# Antibody replacements against the plasmid pRiA4b Orf3-like domain-containing protein from Massilia

Target sequence: MSGIFTMVIECVGGRHFKEPYQFVLDVPVESTLGDLASYILGMLDFEDDDHLDEFYLANGTHGKKTWFTPDGEWDEDDAHVTDIRLSKIFPLPKHKKLYYFYDFGASWCFQITKQGRQTAALAANRYPCIVSETGAKPKEFGDNEDWD

Starting antibody Fv, with each chain numbered sequentially: VH: DVQLQESGPSLVKPSQTLSLTCSVTGDSVTSGFWSWIRKFPGNRLEYMGYVVNKGIAGYNPSLKSRISITRDTSKNQYYLDLNSVTTEDTATYYCANENEFYWGQGTLVTVSA VL: DIVLTQSPATLSVTPGNSVSLSCRASQSKFYGYHWYQQKSHESPRLLIKYTSTRASGIPSRFRGRGRGTRFRLSINSVETEDFGMYFCQQQNPTISTFGGGTKLEIK

The predicted pose of the binder on its target:
């Protein structure tokens, strides 16, 4: 039976970021950082997935960044950072939070935290799944109110 | 271990209702997503629909006017009914559980006069 | 409705070589993506669940990756037992869909 992490994703920055926005996902613990990026972008309905992005650790939104490096030994298949599984990342180092930065022009930034302990998958659910959503989804390219 | 077994007629006449049974052992149909999927000649798979907790069902829109998926928890079975079949409904029909990804062996149903 | 487009339709490969099979979704949505192998006269066999997690008993030469609307199944050093049909599936809260399949055949 697969384990589940509950991930809290909060928009904390962006050129077009205007209002608080947060959502909570339940995802399999074997998900990779790349999977998590896809879930975030899919949840936000962002249409362009060829932009540069990165994951990093920091003490806060504007804290000093620490990029992921192999823990001395990555798999010899030269796995990328996005291949690292959530089960190997959490718990995070003391005082660190996980950030996802997307689209260097628009500078979207999302803070990611794990809520609670790992849980068991529920039979009534298919995963990944939305637990909650708060606030208005940001528009990737800002408001285009000229057309409406 | 969990097993799913399809049963029902192998030949159905056009305009009739195709009725299939999935018998489940090793798990309970009272919870989880229990679905029907079919494979046409030419290896195209089509998701038909599901039944989930409390008997709530969901159907592929292309089939919505003709399909019913139900269950009987006392027999640990769930069912497919497909009305008004045509020769285009000829396929191998599978039952499946989507939570643990179990599949039945499949049953070929031919729709022919 | 989500459409999954698999390419190529047929892929011929000499055993020992590596291949990559593509699955493209018509929309970027928050759903699970799965990969199946199906050989003649058999039920679909789950290879990869949730984009990148190998199913129990699946060899490490099978690897899934994906992001947004683009998903791939890689098979490193193809073995003779790997020939057959490959399908991607998008598992959706209401209706799941399957791609049209890729036939992997010996060159």
């Amino acid at each position: 039976m697969s384990g589940i992490f509950t991930m809290v994703i909060e928009c904390v920055g962006g050129r077009h970021f205007k209002e608080p926005y947060q959502f909570v996902l339940d995802v399999p613990v074997e998900s990779t950082l790349g999977d998590l990026a896809s879930y975030i972008l899919g949840m936000l309905d962002f249409e362009d997935d060829d932009h540069l992005d990165e994951f990093y650790l920091a003490n806060g939104t504007h804290g000093k960044k620490t990029w992921f490096t192999p823990d001395g030994e990555w798999d010899e298949d030269d796995a990328h950072v996005t291949d690292i599984r959530l089960s190997k990342i959490f718990p995070l180092p003391k005082h660190k939070k996980l950030y996802y930065f997307y689209d260097f022009g628009a500078s979207w930034c999302f803070q990611i935290t794990k809520q609670g302990r790992q849980t068991a998958a529920l039979a009534a659910n298919r995963y990944p799944c939305i637990v909650s959503e708060t606030g208005a989804k940001p528009k990737e390219f800002g408001d285009n109110e000229d057309w409406d | 271990d969990v097993q799913l077994q399809e049963s029902g007629p192998s030949l159905v006449k056009p305009s009739q209702t195709l009725s299939l049974t999935c018998s489940v052992t090793g798990d309970s149909v009272t919870s989880g997503f229990w679905s029907w999927i079919r494979k046409f000649p030419g290896n195209r798979l089509e998701y038909m629909g599901y039944v989930v907790n409390k008997g709530i069902a969901g159907y592929n829109p292309s089939l919505k006017s003709r399909i019913s998926i139900t269950r009987d928890t006392s027999k640990n079975q769930y069912y497919l009914d497909l009305n008004s079949v045509t020769t285009e409904d000829t396929a191998t029909y599978y039952c499946a559980n989507e939570n643990e990804f179990y599949w039945g062996q499949g049953t070929l149903v031919t729709v022919s006069a | 409705d989500i459409v999954l487009t698999q390419s190529p339709a047929t892929l011929s490969v000499t055993p020992g070589n590596s291949v990559s099979l593509s699955c493209r979704a018509s929309q970027s949505k928050f759903y699970g993506y799965h990969w199946y192998q199906q050989k003649s006269h058999e039920s679909p066999r789950l290879l990869i669940k949730y984009t990148s997690t190998r199913a129990s008993g699946i060899p490490s030469r099978f690897r899934g990756r994906g992001r947004g609307t683009r998903f791939r199944l890689s098979i490193n050093s193809v073995e003779t037992e790997d020939f057959g049909m490959y399908f991607c599936q998008q598992q959706n809260p209401t209706i799941s869909t399957f791609g049209g399949g890729t036939k992997l055949e010996i060159k």

All structures and changes in binding described here came from computation, not from measurement.

## Step 1: heavy N53M and heavy E98Q

Together, heavy N53M and E98Q were predicted to bind far more weakly than the starting template. N53 had rested against target A124, and E98 had formed a salt bridge with target R126. Losing that charge pair may have mattered, but the variant could not be placed reliably on the target, and neither replacement could be singled out.

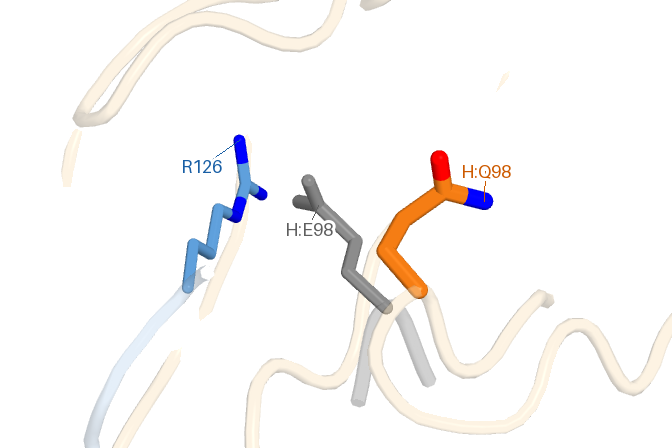
Heavy E98Q beside target R126, with the old side chain gray, the new one orange and the target blue. Throughout, dashed lines are the polar contacts of just the one model drawn; some don't hold up in repeat predictions, and the text doesn't count them.

## Step 2: heavy N53T

Heavy N53T alone left predicted binding about the same. Threonine only grazed target A124, where asparagine had made fuller contact, suggesting that this CDR-H2 contact contributed little. The template kept N53.

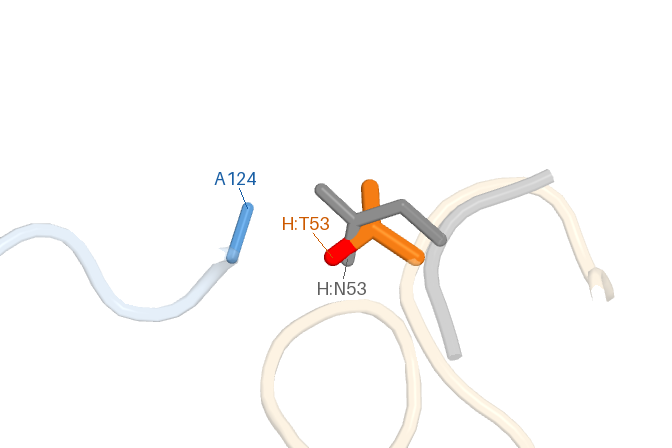
Heavy N53T near target A124.

## Step 3: light P93Q

Light P93Q, in CDR-L3, was expected to enhance affinity and entered the template. Proline had hydrogen-bonded to target R126 through its backbone, while glutamine used its side chain to reach the backbone of target P128. That added reach may have outweighed two losses: heavy E98's packing against target R126 and heavy N99's hydrogen bond to target N125.

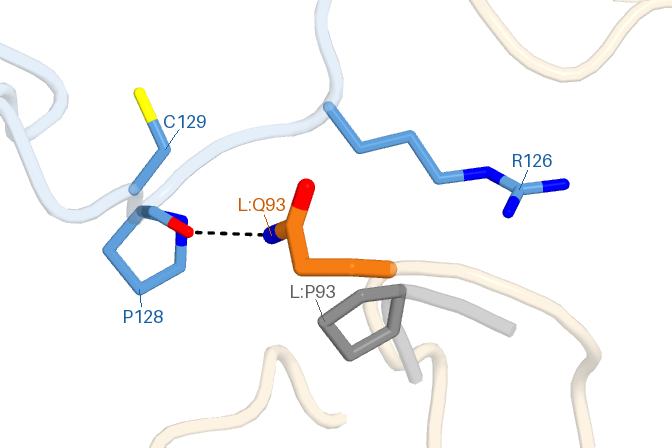
Light P93Q with target R126, P128 and C129.

## Step 4: heavy F33L

Heavy F33L came out behind in the prediction and was dropped. The CDR-H1 phenylalanine had lain across target A124, N125 and R126. Leucine lost N125, and heavy N53 also lost its contact with A124. A broad, flat ring probably covered this loop better than a smaller, branched side chain.

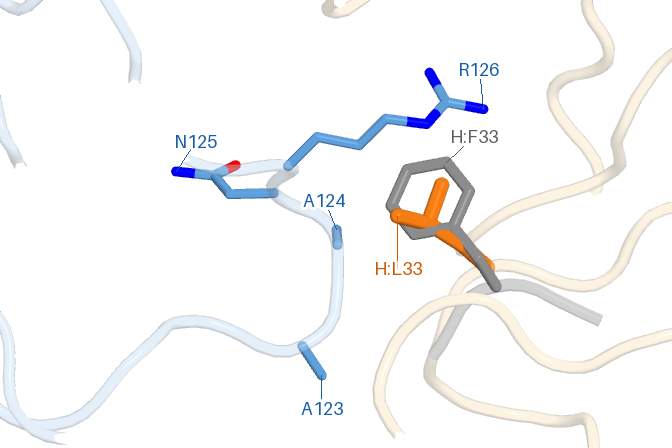
Heavy F33L against target residues A123 through R126.

## Step 5: light F30L and light T94S

The pairing of light F30L with T94S was superior by the score, and both were carried forward. In CDR-L1, leucine occupied the same largely hydrophobic patch as phenylalanine: target L25, Y39, P128, C129 and I130. Serine preserved threonine's backbone hydrogen bond to target R126. The patch apparently did not require a ring, but the unchanged contacts explained neither the gain nor which replacement produced it.

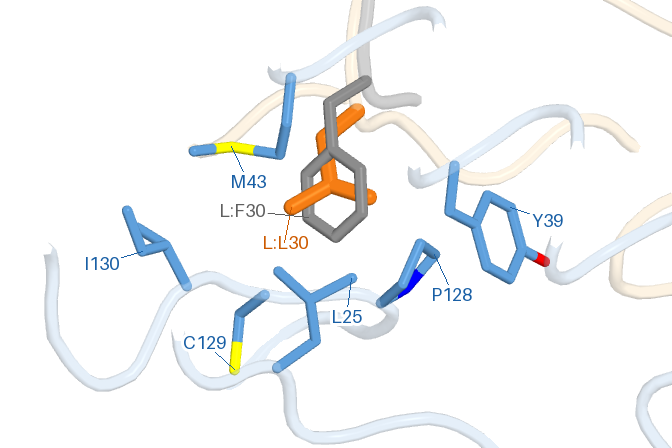
Light F30L among target L25, Y39, M43, P128, C129 and I130.

## Step 6: heavy E100M

Heavy E100M, in CDR-H3, was predicted to impair binding and was not kept. Both side chains merely brushed target M1. Elsewhere, heavy N99 gained contacts with target A123 and N125, while heavy V52 lost packing against target A124 and light R67 against target S38. Any cost of removing the charge seemed indirect.

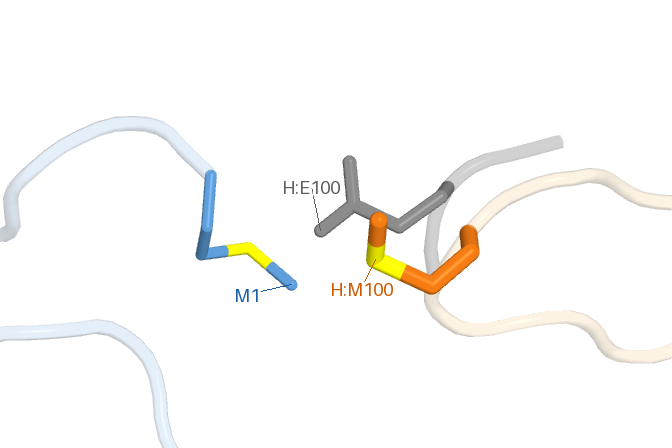
Heavy E100M near target M1.

## Step 7: heavy G32I and light Q93T

Heavy G32I with light Q93T fell far behind the template in the prediction. G32 had sat at the edge of target A123, and Q93 was by then hydrogen-bonded to the backbone of target R126. Isoleucine could have strained CDR-H1, or threonine could have been too short for that bond. No dependable model of the complex emerged, and both were discarded.

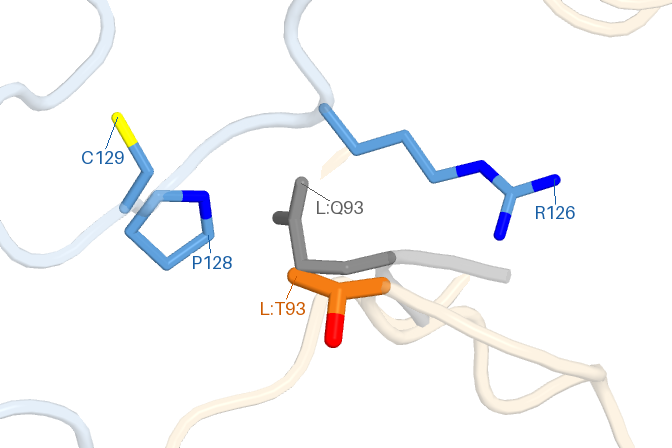
Light Q93T with target R126, P128 and C129.

## Step 8: heavy N99F

Heavy N99F was expected to reduce affinity sharply, so asparagine stayed. Its hydrogen bond from CDR-H3 to the backbone of target A123 gave way to ring contacts with target A121, L122 and A123. Heavy N53 and light R67 also lost packing against target A124 and S38, respectively. This exposed backbone seemed to favor a small polar partner over hydrophobic bulk.

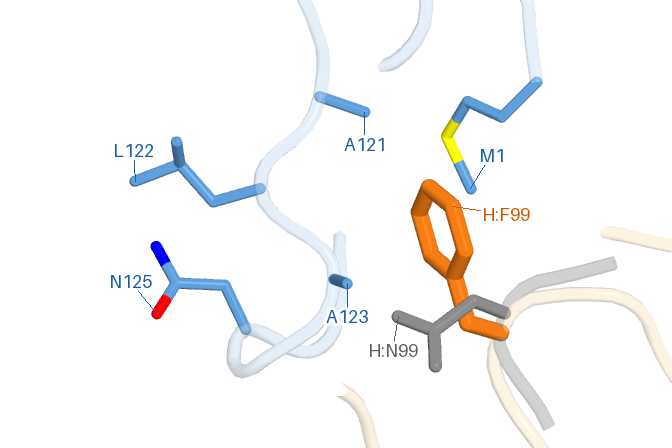
Heavy N99F with target M1, A121, L122, A123 and N125.

## Step 9: light Y31F

The prediction was essentially unchanged by light Y31F, and the template retained tyrosine. Either ring made only glancing contact with target Y39 and P128, so the hydroxyl on this CDR-L1 residue appeared dispensable.

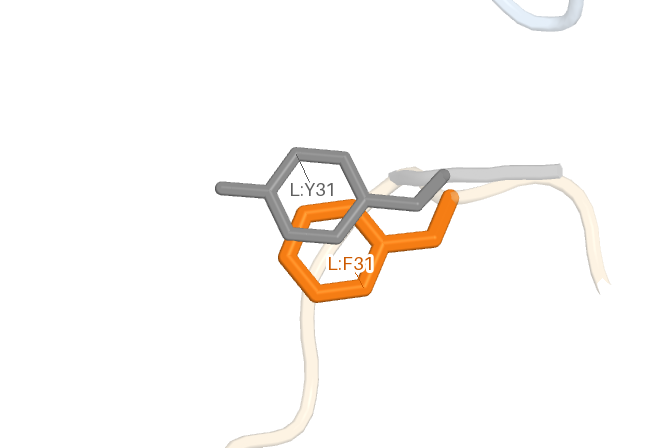
Light Y31F, with no target residue close enough to be drawn.

## Step 10: light T53I

Light T53I, in CDR-L2, was predicted to bind more tightly and joined the template. Threonine had only skimmed target E30 and R85, whereas isoleucine settled against target P28 and E30. The larger nonpolar side chain plausibly filled space beside the proline ring and the glutamate's carbon chain.

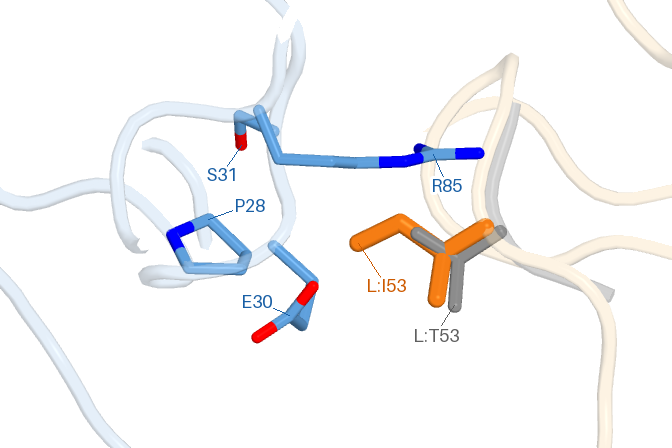
Light T53I with target P28, E30, S31 and R85.

## Step 11: heavy V52F and light S52D

Combining heavy V52F with light S52D gave a design far inferior by the score, which was set aside. Light S52 had hydrogen-bonded to target D35 and R85. Aspartate gained a salt bridge with R85 and a hydrogen bond to target T32, but placed its negative charge beside D35.

Heavy F52 pressed against target A124, which valine had hardly reached, while heavy F33 and N53 lost their contacts with that alanine. Charge repulsion, displacement of neighbors or both could have outweighed the new interactions.

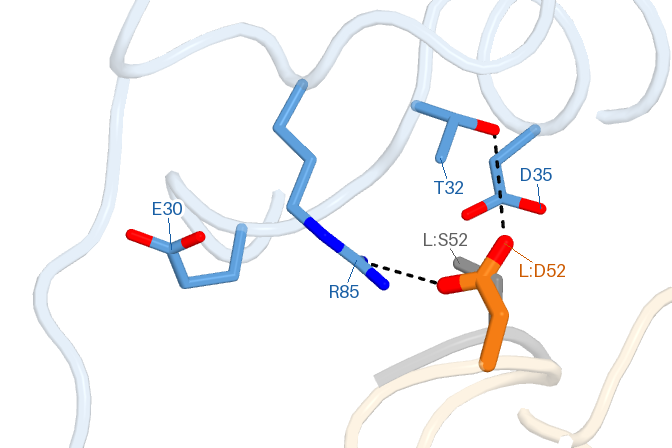
Light S52D with target E30, T32, D35 and R85.

## Step 12: light Y31F and light S52M

Light Y31F with S52M was predicted to impair binding severely, and neither was adopted. Position 31 remained marginal to target Y39 and P128. Methionine lay against target T32, W74 and D83 but gave up serine's hydrogen bonds to target D35 and R85, and new bonds elsewhere, including light T51 to D35, did not compensate. Since Y31F alone had been neutral on an earlier template, S52M was the likelier cause.

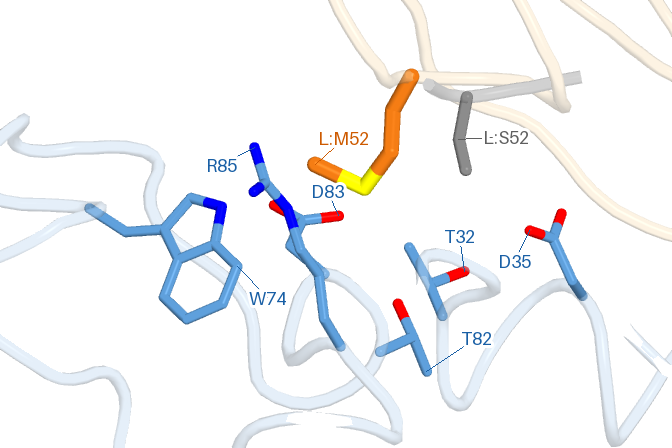
Light S52M with target T32, D35, W74, T82, D83 and R85.

## Step 13: heavy G32P and light Q93D

Heavy G32P plus light Q93D was expected to reduce affinity, leaving the template unchanged. Proline made closer contact than glycine with target A123 and A124, but heavy F33 lost A124 and N125, and heavy N53 lost A124. Aspartate, shorter than glutamine and lacking its donor group, lost the hydrogen bond to target R126's backbone. Either replacement could have been responsible, despite a new salt bridge between light R67 and target D48.

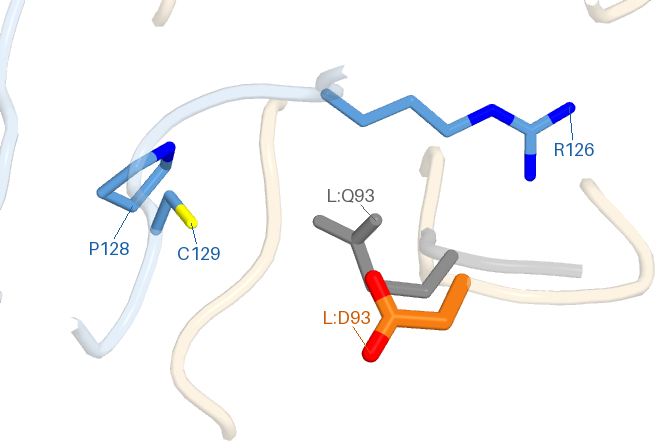
Light Q93D with target R126, P128 and C129.

## Step 14: heavy S31N and light T51I

Heavy S31N and light T51I came out ahead in the prediction, and both were kept. Heavy position 31 stayed on the fringe of target A123. In CDR-L2, isoleucine maintained threonine's contact with target D35 and extended to target Y39. Light R67 also gained packing against target A37 and L41, while heavy Y47 lost a hydrogen bond to target R126. Better nonpolar coverage of the target helix offered a plausible explanation, though neither replacement was tested alone.

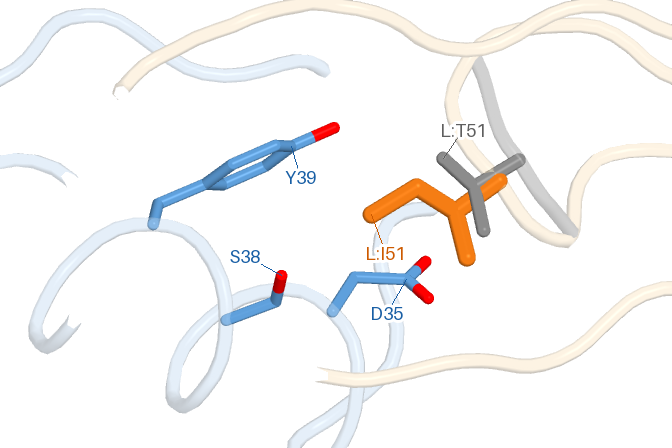
Light T51I with target D35, S38 and Y39.

## The final design and what the target favored

The best design carried heavy S31N and light F30L, T51I, T53I, P93Q and T94S. It was predicted to bind far more tightly than the start, with a confidently modelled interface.

Final sequences: VH: DVQLQESGPSLVKPSQTLSLTCSVTGDSVTNGFWSWIRKFPGNRLEYMGYVVNKGIAGYNPSLKSRISITRDTSKNQYYLDLNSVTTEDTATYYCANENEFYWGQGTLVTVSA VL: DIVLTQSPATLSVTPGNSVSLSCRASQSKLYGYHWYQQKSHESPRLLIKYISIRASGIPSRFRGRGRGTRFRLSINSVETEDFGMYFCQQQNQSISTFGGGTKLEIK

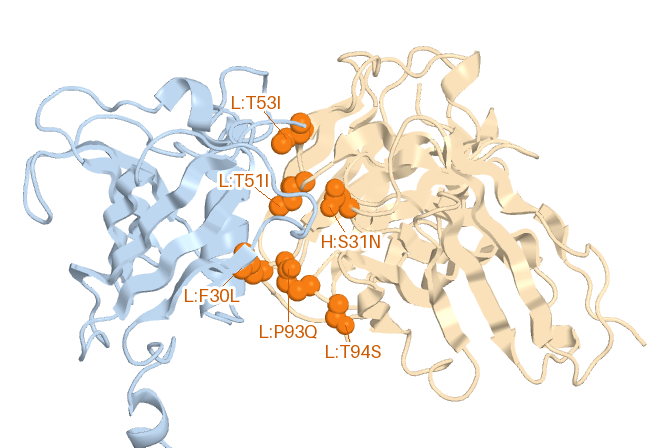
The final complex, with the target pale blue, the binder pale orange and side chains differing from the start as orange spheres.

Along the target loop from A123 to P128, the predictions favored an aromatic ring at heavy 33 and amide side chains able to bond to backbone at heavy 99 and light 93. Target R126 was a hub, held by heavy E98's salt bridge and the CDR-L3 backbone.

Nonpolar side chains suited the neighboring surface: leucine at light 30 in the patch around target L25 and I130, and isoleucines at light 51 and 53, facing target Y39 and P28. Between those isoleucines, light 52 fared best as a small, neutral serine bonding to both target D35 and R85. Light framework arginines 63, 67 and 70 paired with target aspartates, although no step tested their importance.

The predictions argued against trading hydrogen bonds for hydrophobic bulk at heavy 99 or light 52, and against replacing heavy E100 with methionine. More tentatively, because the evidence came from paired replacements, they discouraged neutralizing heavy E98, enlarging heavy G32 or V52, shortening light Q93, and placing a negative charge beside target D35.